The target is the NADH:ubiquinone oxidoreductase intermediate-associated protein 30 domain-containing protein from Pseudomonadota.

Target sequence: MGDAQSALLLFDFADPAAVTAWSPIDDRVMGGISRSHLRHDPRGHAVFEGSVSLDRNGGFASVRSAAGARGKTGAVDCLLEVCGDAKRFKLNLLTEDAFDGLNYQAGFAPEPGDWKIIRIALAAFRPTFRGREVQGAPSLDPARVCRVGLMIADRQAGPFELAIRRISLA

Starting minibinder sequence: SLDEGEDPDDAGMALFELAQEAVRERTPRAIQALRAQFEFMTSSKLLRKRSSRLAGMTADQFLDEVLSQ

A model of the two together, with the target as the first chain:
Amino acid sequence: MGDAQSALLLFDFADPAAVTAWSPIDDRVMGGISRSHLRHDPRGHAVFEGSVSLDRNGGFASVRSAAGARGKTGAVDCLLEVCGDAKRFKLNLLTEDAFDGLNYQAGFAPEPGDWKIIRIALAAFRPTFRGREVQGAPSLDPARVCRVGLMIADRQAGPFELAIRRISLA
Amino acid sequence: SLDEGEDPDDAGMALFELAQEAVRERTPRAIQALRAQFEFMTSSKLLRKRSSRLAGMTADQFLDEVLSQ
Repeated sequence: MGDAQSALLLFDFADPAAVTAWSPIDDRVMGGISRSHLRHDPRGHAVFEGSVSLDRNGGFASVRSAAGARGKTGAVDCLLEVCGDAKRFKLNLLTEDAFDGLNYQAGFAPEPGDWKIIRIALAAFRPTFRGREVQGAPSLDPARVCRVGLMIADRQAGPFELAIRRISLA
Repeated sequence: SLDEGEDPDDAGMALFELAQEAVRERTPRAIQALRAQFEFMTSSKLLRKRSSRLAGMTADQFLDEVLSQ
């Protein structure tokens, strides 16, 4: 029956330990009050949750994995199995273990209510450096992916919740 | 207008990421990266949309405030 492993799991949140590699990056260093984290749910998924405040220079929240994700030569898509709350999120793929490396970013907006597999072409990720889209950056090399991040922004104040079963390259 | 450089939220998130890194690591490289992002946002007027207080600081004042944490 052929190749049973055509997709590479970057994260499988059925494993409760998978969330421990993730840390929040939030606005409190600058006096903001937005908060987030990635927690494990006993039903076998992670939840990116928190609250965004527009007060005190806020407006966004983010979580990011430690380095150690393994990329996949020849992948063309990133797959997310998610259930969201109708808010818009950004997926960050990083190809270097550096705090200030290129961030390949793509937006997605899962429908509420049902688990869905969202497919994002790797060609659709925009290379950014320190929040600026970079002209002439290398194409995203799926084999070099080593960190994953999730972000909410676009002044979407209030509580948010994104449930995630898995993140993979295919 | 809506086209004044990069997305202000993305640039602001990058500033906070660099600030968090500079506070955690306190290396000259992390501090210089934070300074460079602050100076970029000041020259691009992106800080004015987020904070008139921050937009009024010099880079040295900003770094002193962040690194005093």

All structures and outcomes here are computed predictions, and none comes from an assay.

## Round 1: Glu6

The binder bearing arginine in place of Glu6 is predicted to engage the target less tightly than the starting design, the first incumbent. The loop glutamate lies against target Arg132, while the variant has no reliable pose. Repulsion between the arginines is a plausible cause.

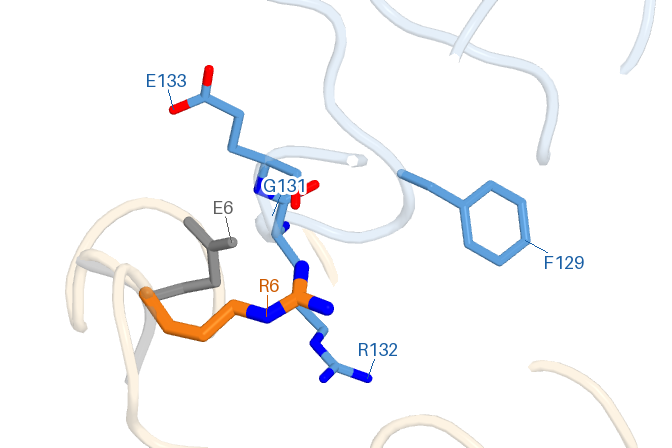
Arginine (orange) in place of Glu6 (gray), overlaid on the incumbent's pose near target Gly131, Arg132 and Glu133 (blue). The close-ups each come from a single predicted structure, whose polar contacts are dashed; some don't hold up in repeat predictions, and the text doesn't count them.

## Round 2: Ala36

In terms of predicted binding, tryptophan in place of Ala36 is a step backward. The helix 2 alanine grazes target Arg130. The variant cannot be placed confidently, perhaps because an indole is too bulky here.

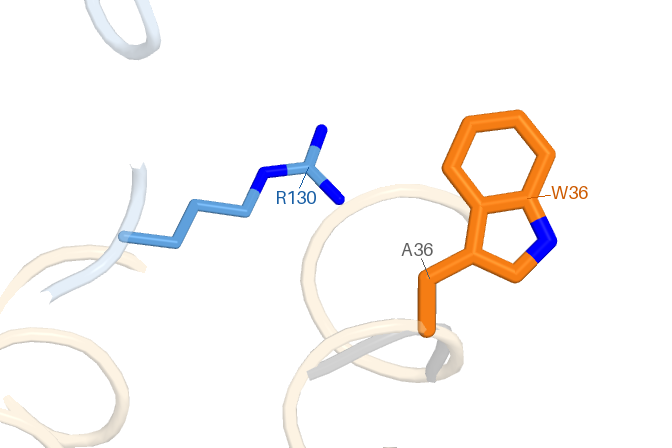
Tryptophan in place of Ala36, overlaid near target Arg130.

## Round 3: Gln37

With glutamate in place of Gln37, the modelled interaction suffers. The helix 2 glutamine rests on target Arg130 and hydrogen-bonds to its backbone. The variant's pose is uncertain, possibly because a carboxylate cannot donate a hydrogen bond.

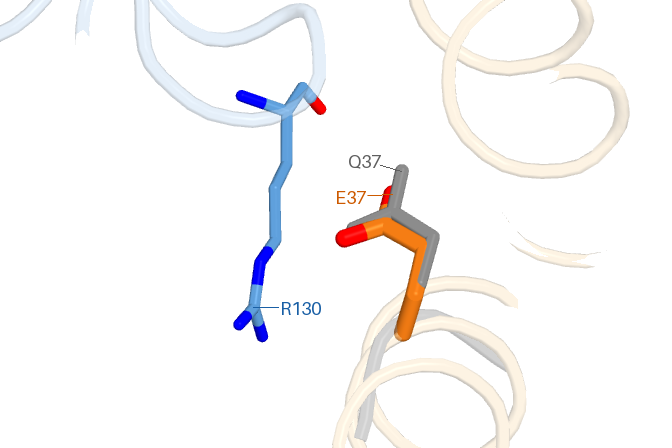
Glutamate in place of Gln37, overlaid near target Arg130.

## Round 4: Phe16, Leu54, Phe62

Entry for isoleucine in place of Phe16, arginine in place of Leu54 and aspartate in place of Phe62. Predicted verdict: roughly equivalent binder, not retained. All three positions lose contact with target Met30, while Ile16 in helix 1 picks up target Ile25, Asp26 and Val29. New backbone hydrogen bonds, from binder Gly5 to target Glu133 and binder Asp7 to target Gly131, may help offset the losses.

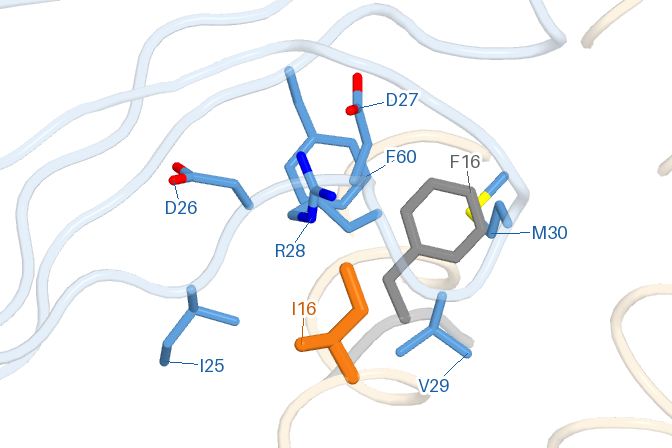
Isoleucine in place of Phe16, with target Ile25, Val29, Met30 and Phe60.

## Round 5: Asp10

Note: glutamate in place of Asp10 is expected to leave the complex about as strong. The longer helix 1 side chain trades a salt bridge to target Lys90 for hydrogen bonds to target Asn103 and Gln105, and round 4's backbone bonds reappear. The exchange seems even, and the incumbent stays.

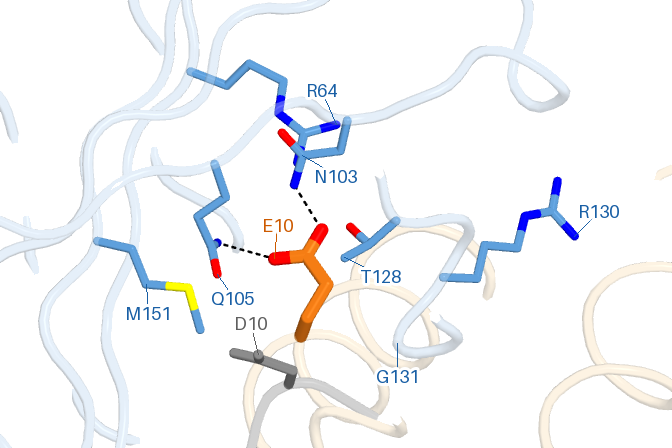
Glutamate in place of Asp10, with target Asn103, Gln105 and Gly131.

## Round 6: Gln37

The binder bearing tyrosine in place of Gln37 is predicted to engage the target less tightly than the incumbent. No dependable pose emerges. The rigid phenol probably cannot reproduce glutamine's bond to the target Arg130 backbone.

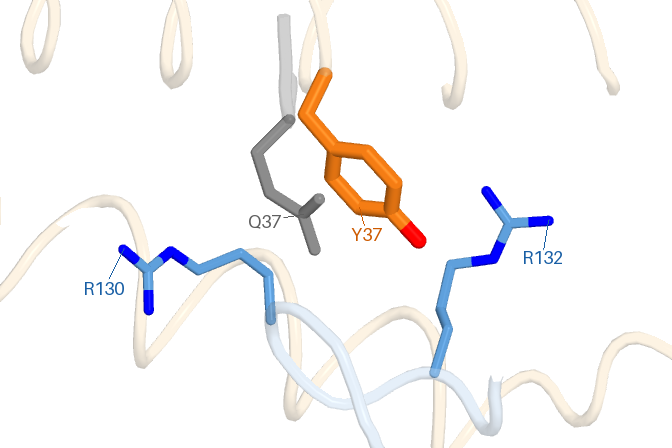
Tyrosine in place of Gln37, with target Arg130 and Arg132.

## Round 7: Ala36

For computed binding, threonine in place of Ala36 is neither a gain nor a loss. Both only brush target Arg130, suggesting that this spot accepts a small side chain but contributes little. Alanine stays.

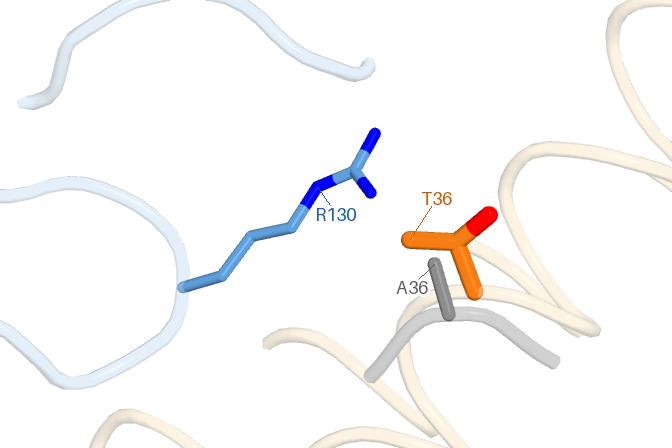
Threonine in place of Ala36, beside target Arg130.

## Round 8: Gln37

With phenylalanine in place of Gln37, the predicted interaction suffers. The pose is again unresolved, and the ring has no donor for the target Arg130 backbone. All three replacements point to a need for glutamine's amide.

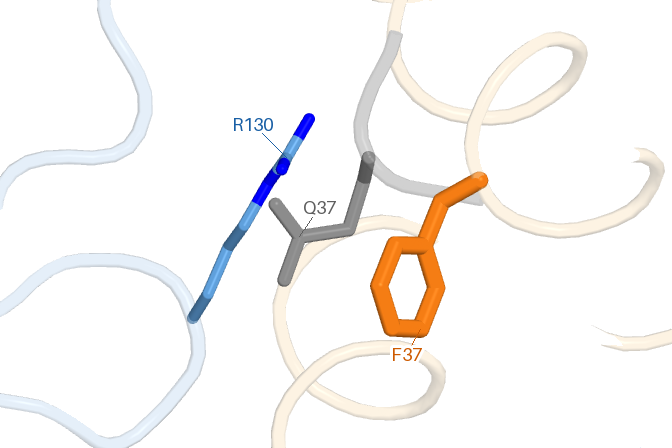
Phenylalanine in place of Gln37, beside target Arg130.

## Round 9: Asp9

Entry for leucine in place of Asp9. Predicted verdict: severely impaired binder. Early in helix 1, the aspartate touches target Ala153 and hydrogen-bonds to the target Asp154 backbone. The variant finds no convincing placement, suggesting that this site prefers a polar group.

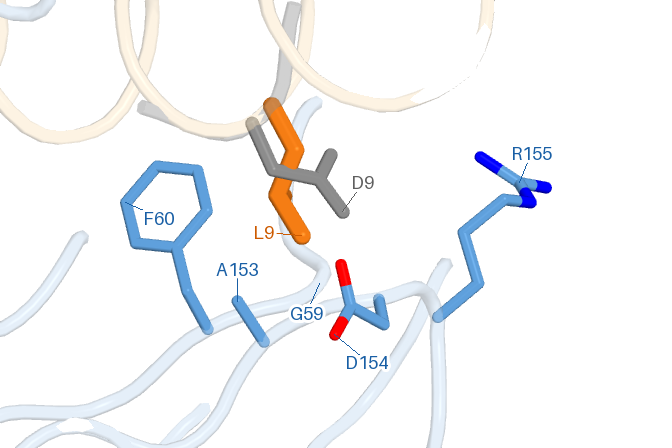
Leucine in place of Asp9, overlaid near target Ala153, Asp154 and Arg155.

## Round 10: Phe40

Note: valine in place of Phe40 is expected to leave binding essentially unchanged. Packing of this helix 2 position against target Arg132 dwindles to a glancing touch, so the ring appears dispensable. The starting design remains the incumbent.

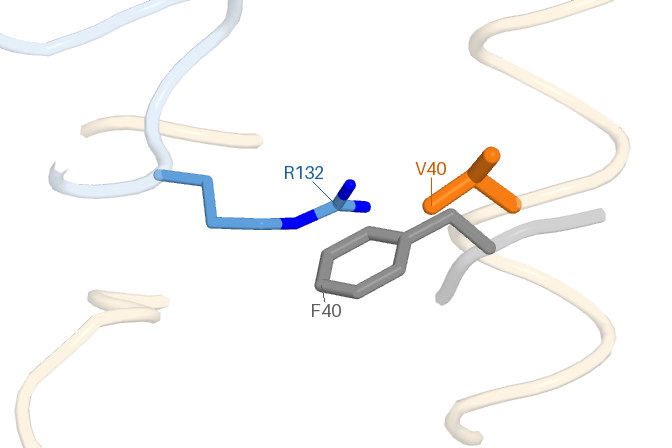
Valine in place of Phe40, beside target Arg132.

## Round 11: Ser52

The binder bearing proline in place of Ser52 is predicted to engage the target far more tightly, and becomes the incumbent. Serine has no lasting contact, whereas proline sits against target Asn57 and may stiffen the start of helix 4. Binder Leu15 gains target Val29, while binder Phe16 leaves target Asp27 and Met30. The two backbone bonds also form, although they bring no net gain in rounds 4 and 5.

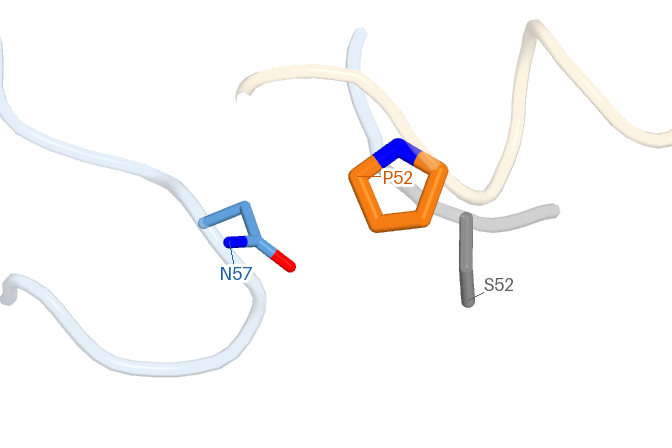
Proline in place of Ser52 beside target Asn57, with the old binder overlaid on the new pose.

## Round 12: Phe62

In terms of predicted binding, leucine in place of Phe62 is a large step backward. The helix 5 ring now leans on target Val29, and the variant lacks a trustworthy pose. Lost packing is an incomplete explanation, since round 4 tolerates aspartate here in a different background.

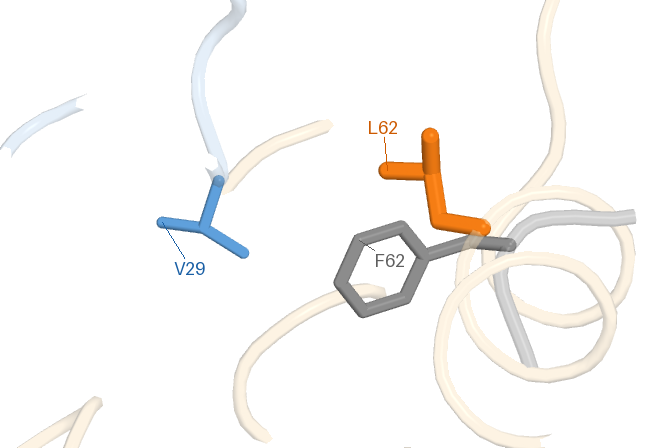
Leucine in place of Phe62, overlaid near target Val29.

## Round 13: Glu17

With aspartate in place of Glu17, the modelled interaction is about as strong. The shorter helix 1 acid loses target Ile25 but keeps the salt bridge to target Arg64, probably the more important contact. Glutamate stays.

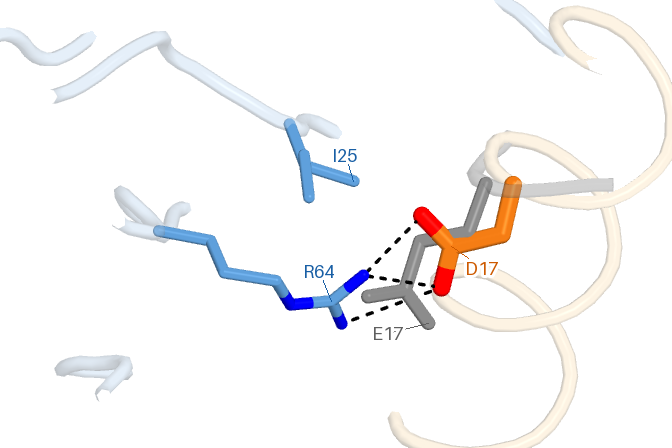
Aspartate in place of Glu17, with target Ile25 and Arg64.

## Round 14: Glu6, Glu21, Ala30

Entry for valine in place of Glu6, arginine in place of Glu21 and glycine in place of Ala30. Predicted verdict: improved binder, and all three substitutions carry forward. In helix 1, Glu21 has no stable partner, but Arg21 forms a salt bridge to target Asp97 and meets target Ala98 and Phe99, despite target Arg147 nearby. Binder positions 6 and 30 remain marginal, and binder Asp9 loses its hydrogen bond. Arginine is a plausible contributor but is never tested alone.

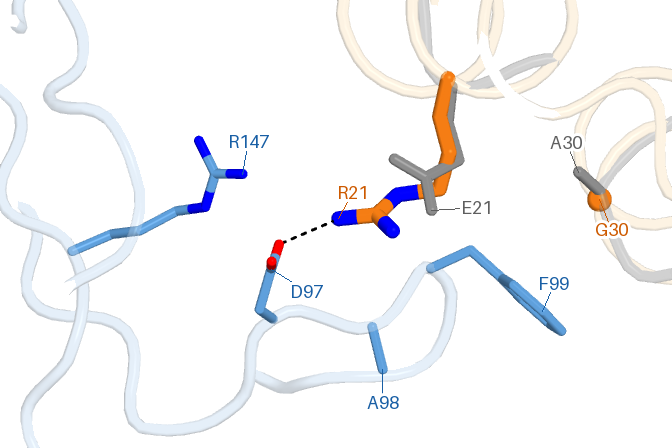
Arginine in place of Glu21 and glycine in place of Ala30, with target Asp97, Ala98, Phe99 and Arg147.

## Round 15: Gly5, Ala33, Arg50

Note: glutamate in place of Gly5, tyrosine in place of Ala33 and leucine in place of Arg50 are together expected to weaken the complex greatly. The binder loop loses its backbone bond to target Glu133, perhaps because it needs glycine's flexibility. Binder Tyr33 adds contact with target Asp100, and Leu50 in helix 3 bonds to the backbone of target Gly58 instead of Asn57. No single substitution can be blamed.

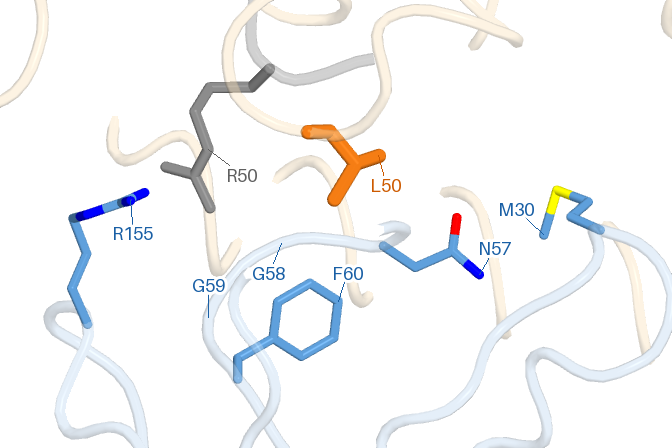
Leucine in place of Arg50, with target Asn57, Gly58, Phe60 and Arg155.

## Round 16: Pro8, Ser51, Arg53

The binder bearing isoleucine in place of Pro8, phenylalanine in place of Ser51 and tryptophan in place of Arg53 is predicted to engage the target less tightly than the incumbent. Ile8 loses a faint touch on target Met30, loop position 51 moves from target Met30 to Phe60, and Trp53 turns light contacts into packing on target Met30, Arg56 and Asn57. These contacts do not readily explain the decline.

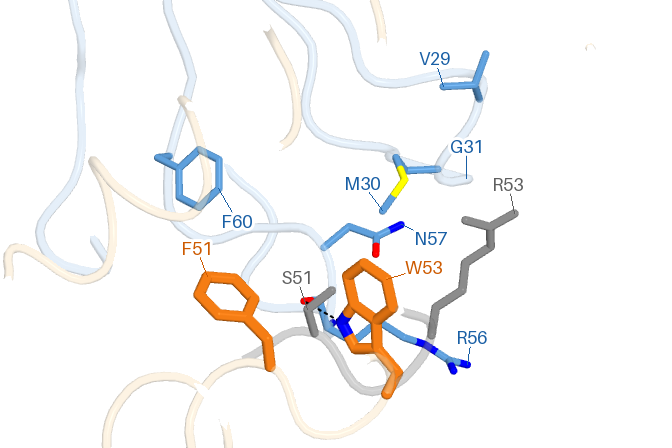
Tryptophan in place of Arg53 and phenylalanine in place of Ser51, with target Met30, Arg56, Asn57 and Phe60.

## Round 17: Phe16

In terms of predicted binding, glutamine in place of Phe16 is an improvement, giving a new incumbent. Glutamine keeps the ring's contacts with target Ile25 and Val29, swaps target Arg28 for Asp26, and hydrogen-bonds to the target Val29 backbone. Binder Asp9 also regains its bond. An amide seems to suit this mix of hydrophobic side chains and accessible backbone.

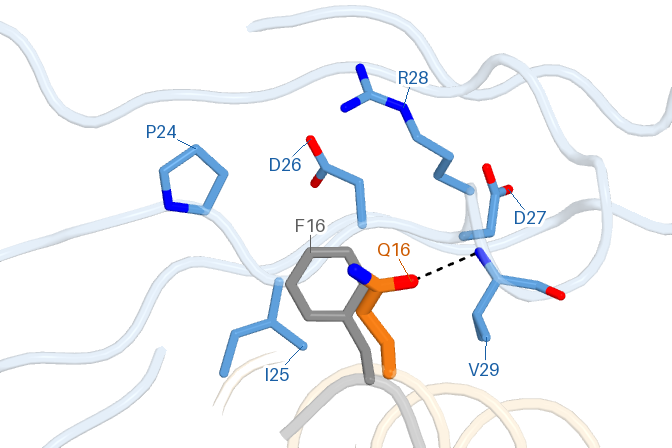
Glutamine in place of Phe16, with target Ile25, Asp26 and Val29.

## Round 18: Gly5, Leu15, Gln16

With tyrosine in place of Gly5, tyrosine in place of Leu15 and methionine in place of Gln16, the predicted interaction suffers badly. Tyr5 preserves the backbone bond to target Glu133, so that bond does not require glycine, and Tyr15 still meets target Val29. Met16 loses the hydrogen bond to target Val29, and binder Leu54 leaves target Met30. Either loss may contribute.

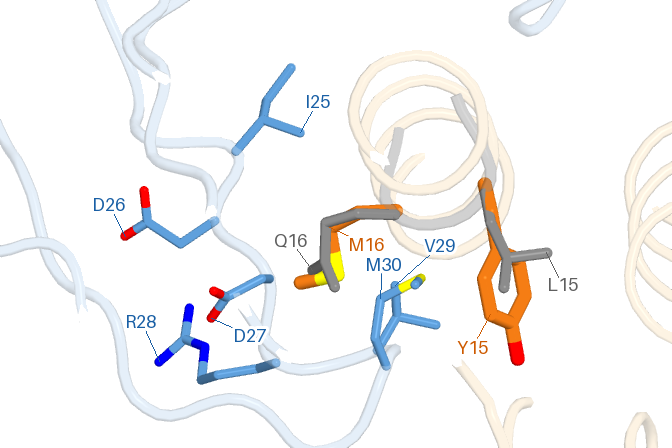
Methionine in place of Gln16 and tyrosine in place of Leu15, with target Ile25, Val29 and Met30.

## Round 19: Gln16, Gln20, Arg53

Entry for leucine in place of Gln16, tyrosine in place of Gln20 and isoleucine in place of Arg53. Predicted verdict: severely impaired binder. Leu16 keeps glutamine's packing partners without its hydrogen bond, Tyr20 loses faint contacts with target Pro24 and Ile25, and Ile53 settles against target Gly31. The missing amide is again a suspect, though not isolated.

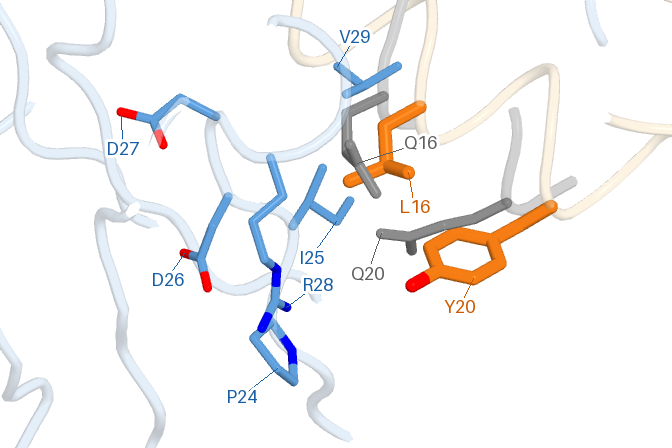
Leucine in place of Gln16 and tyrosine in place of Gln20, with target Pro24, Ile25, Asp26 and Val29.

## Final design

The best design is the round 17 variant, predicted to bind far better than the start. It carries Val6, Gln16, Arg21, Gly30 and Pro52.

Final sequence: SLDEGVDPDDAGMALQELAQRAVRERTPRGIQALRAQFEFMTSSKLLRKRSPRLAGMTADQFLDEVLSQ

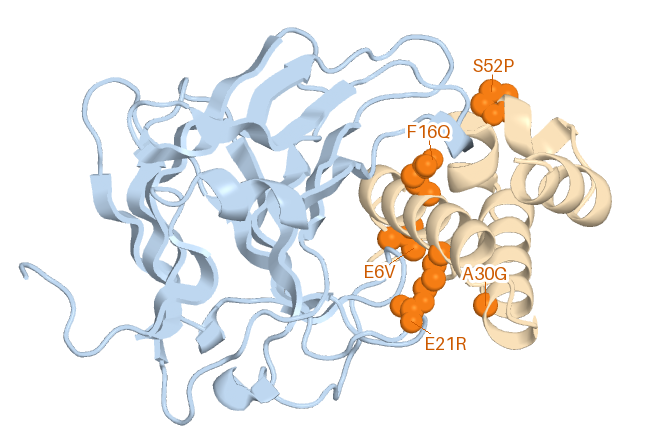
The final complex, with the target pale blue, the binder pale orange and side chains that differ from the start as orange spheres.

## What the predictions favor

Binder helix 1 carries much of the modelled interface. The predictions favor acids at binder positions 9, 10 and 17, facing target Arg155, Lys90 and Arg64, with either length tolerated at 10 and 17. They favor glutamine at 16 for the target Val29 backbone. Binder Met13 against target Phe60 and Met151, and binder Leu18 against target Phe99, supply hydrophobic packing but are never varied. Binder Arg21, facing target Asp97, is supported only in combination.

Elsewhere on the binder, they favor Gln37 for the target Arg130 backbone, Pro52 against target Asn57 and, with that proline present, Phe62 against target Val29. They disfavor arginine at 6, leucine at 9 or 62, tryptophan at 36, and glutamate or aromatic rings at 37. Extra hydrophobic contact alone does not ensure better predicted binding.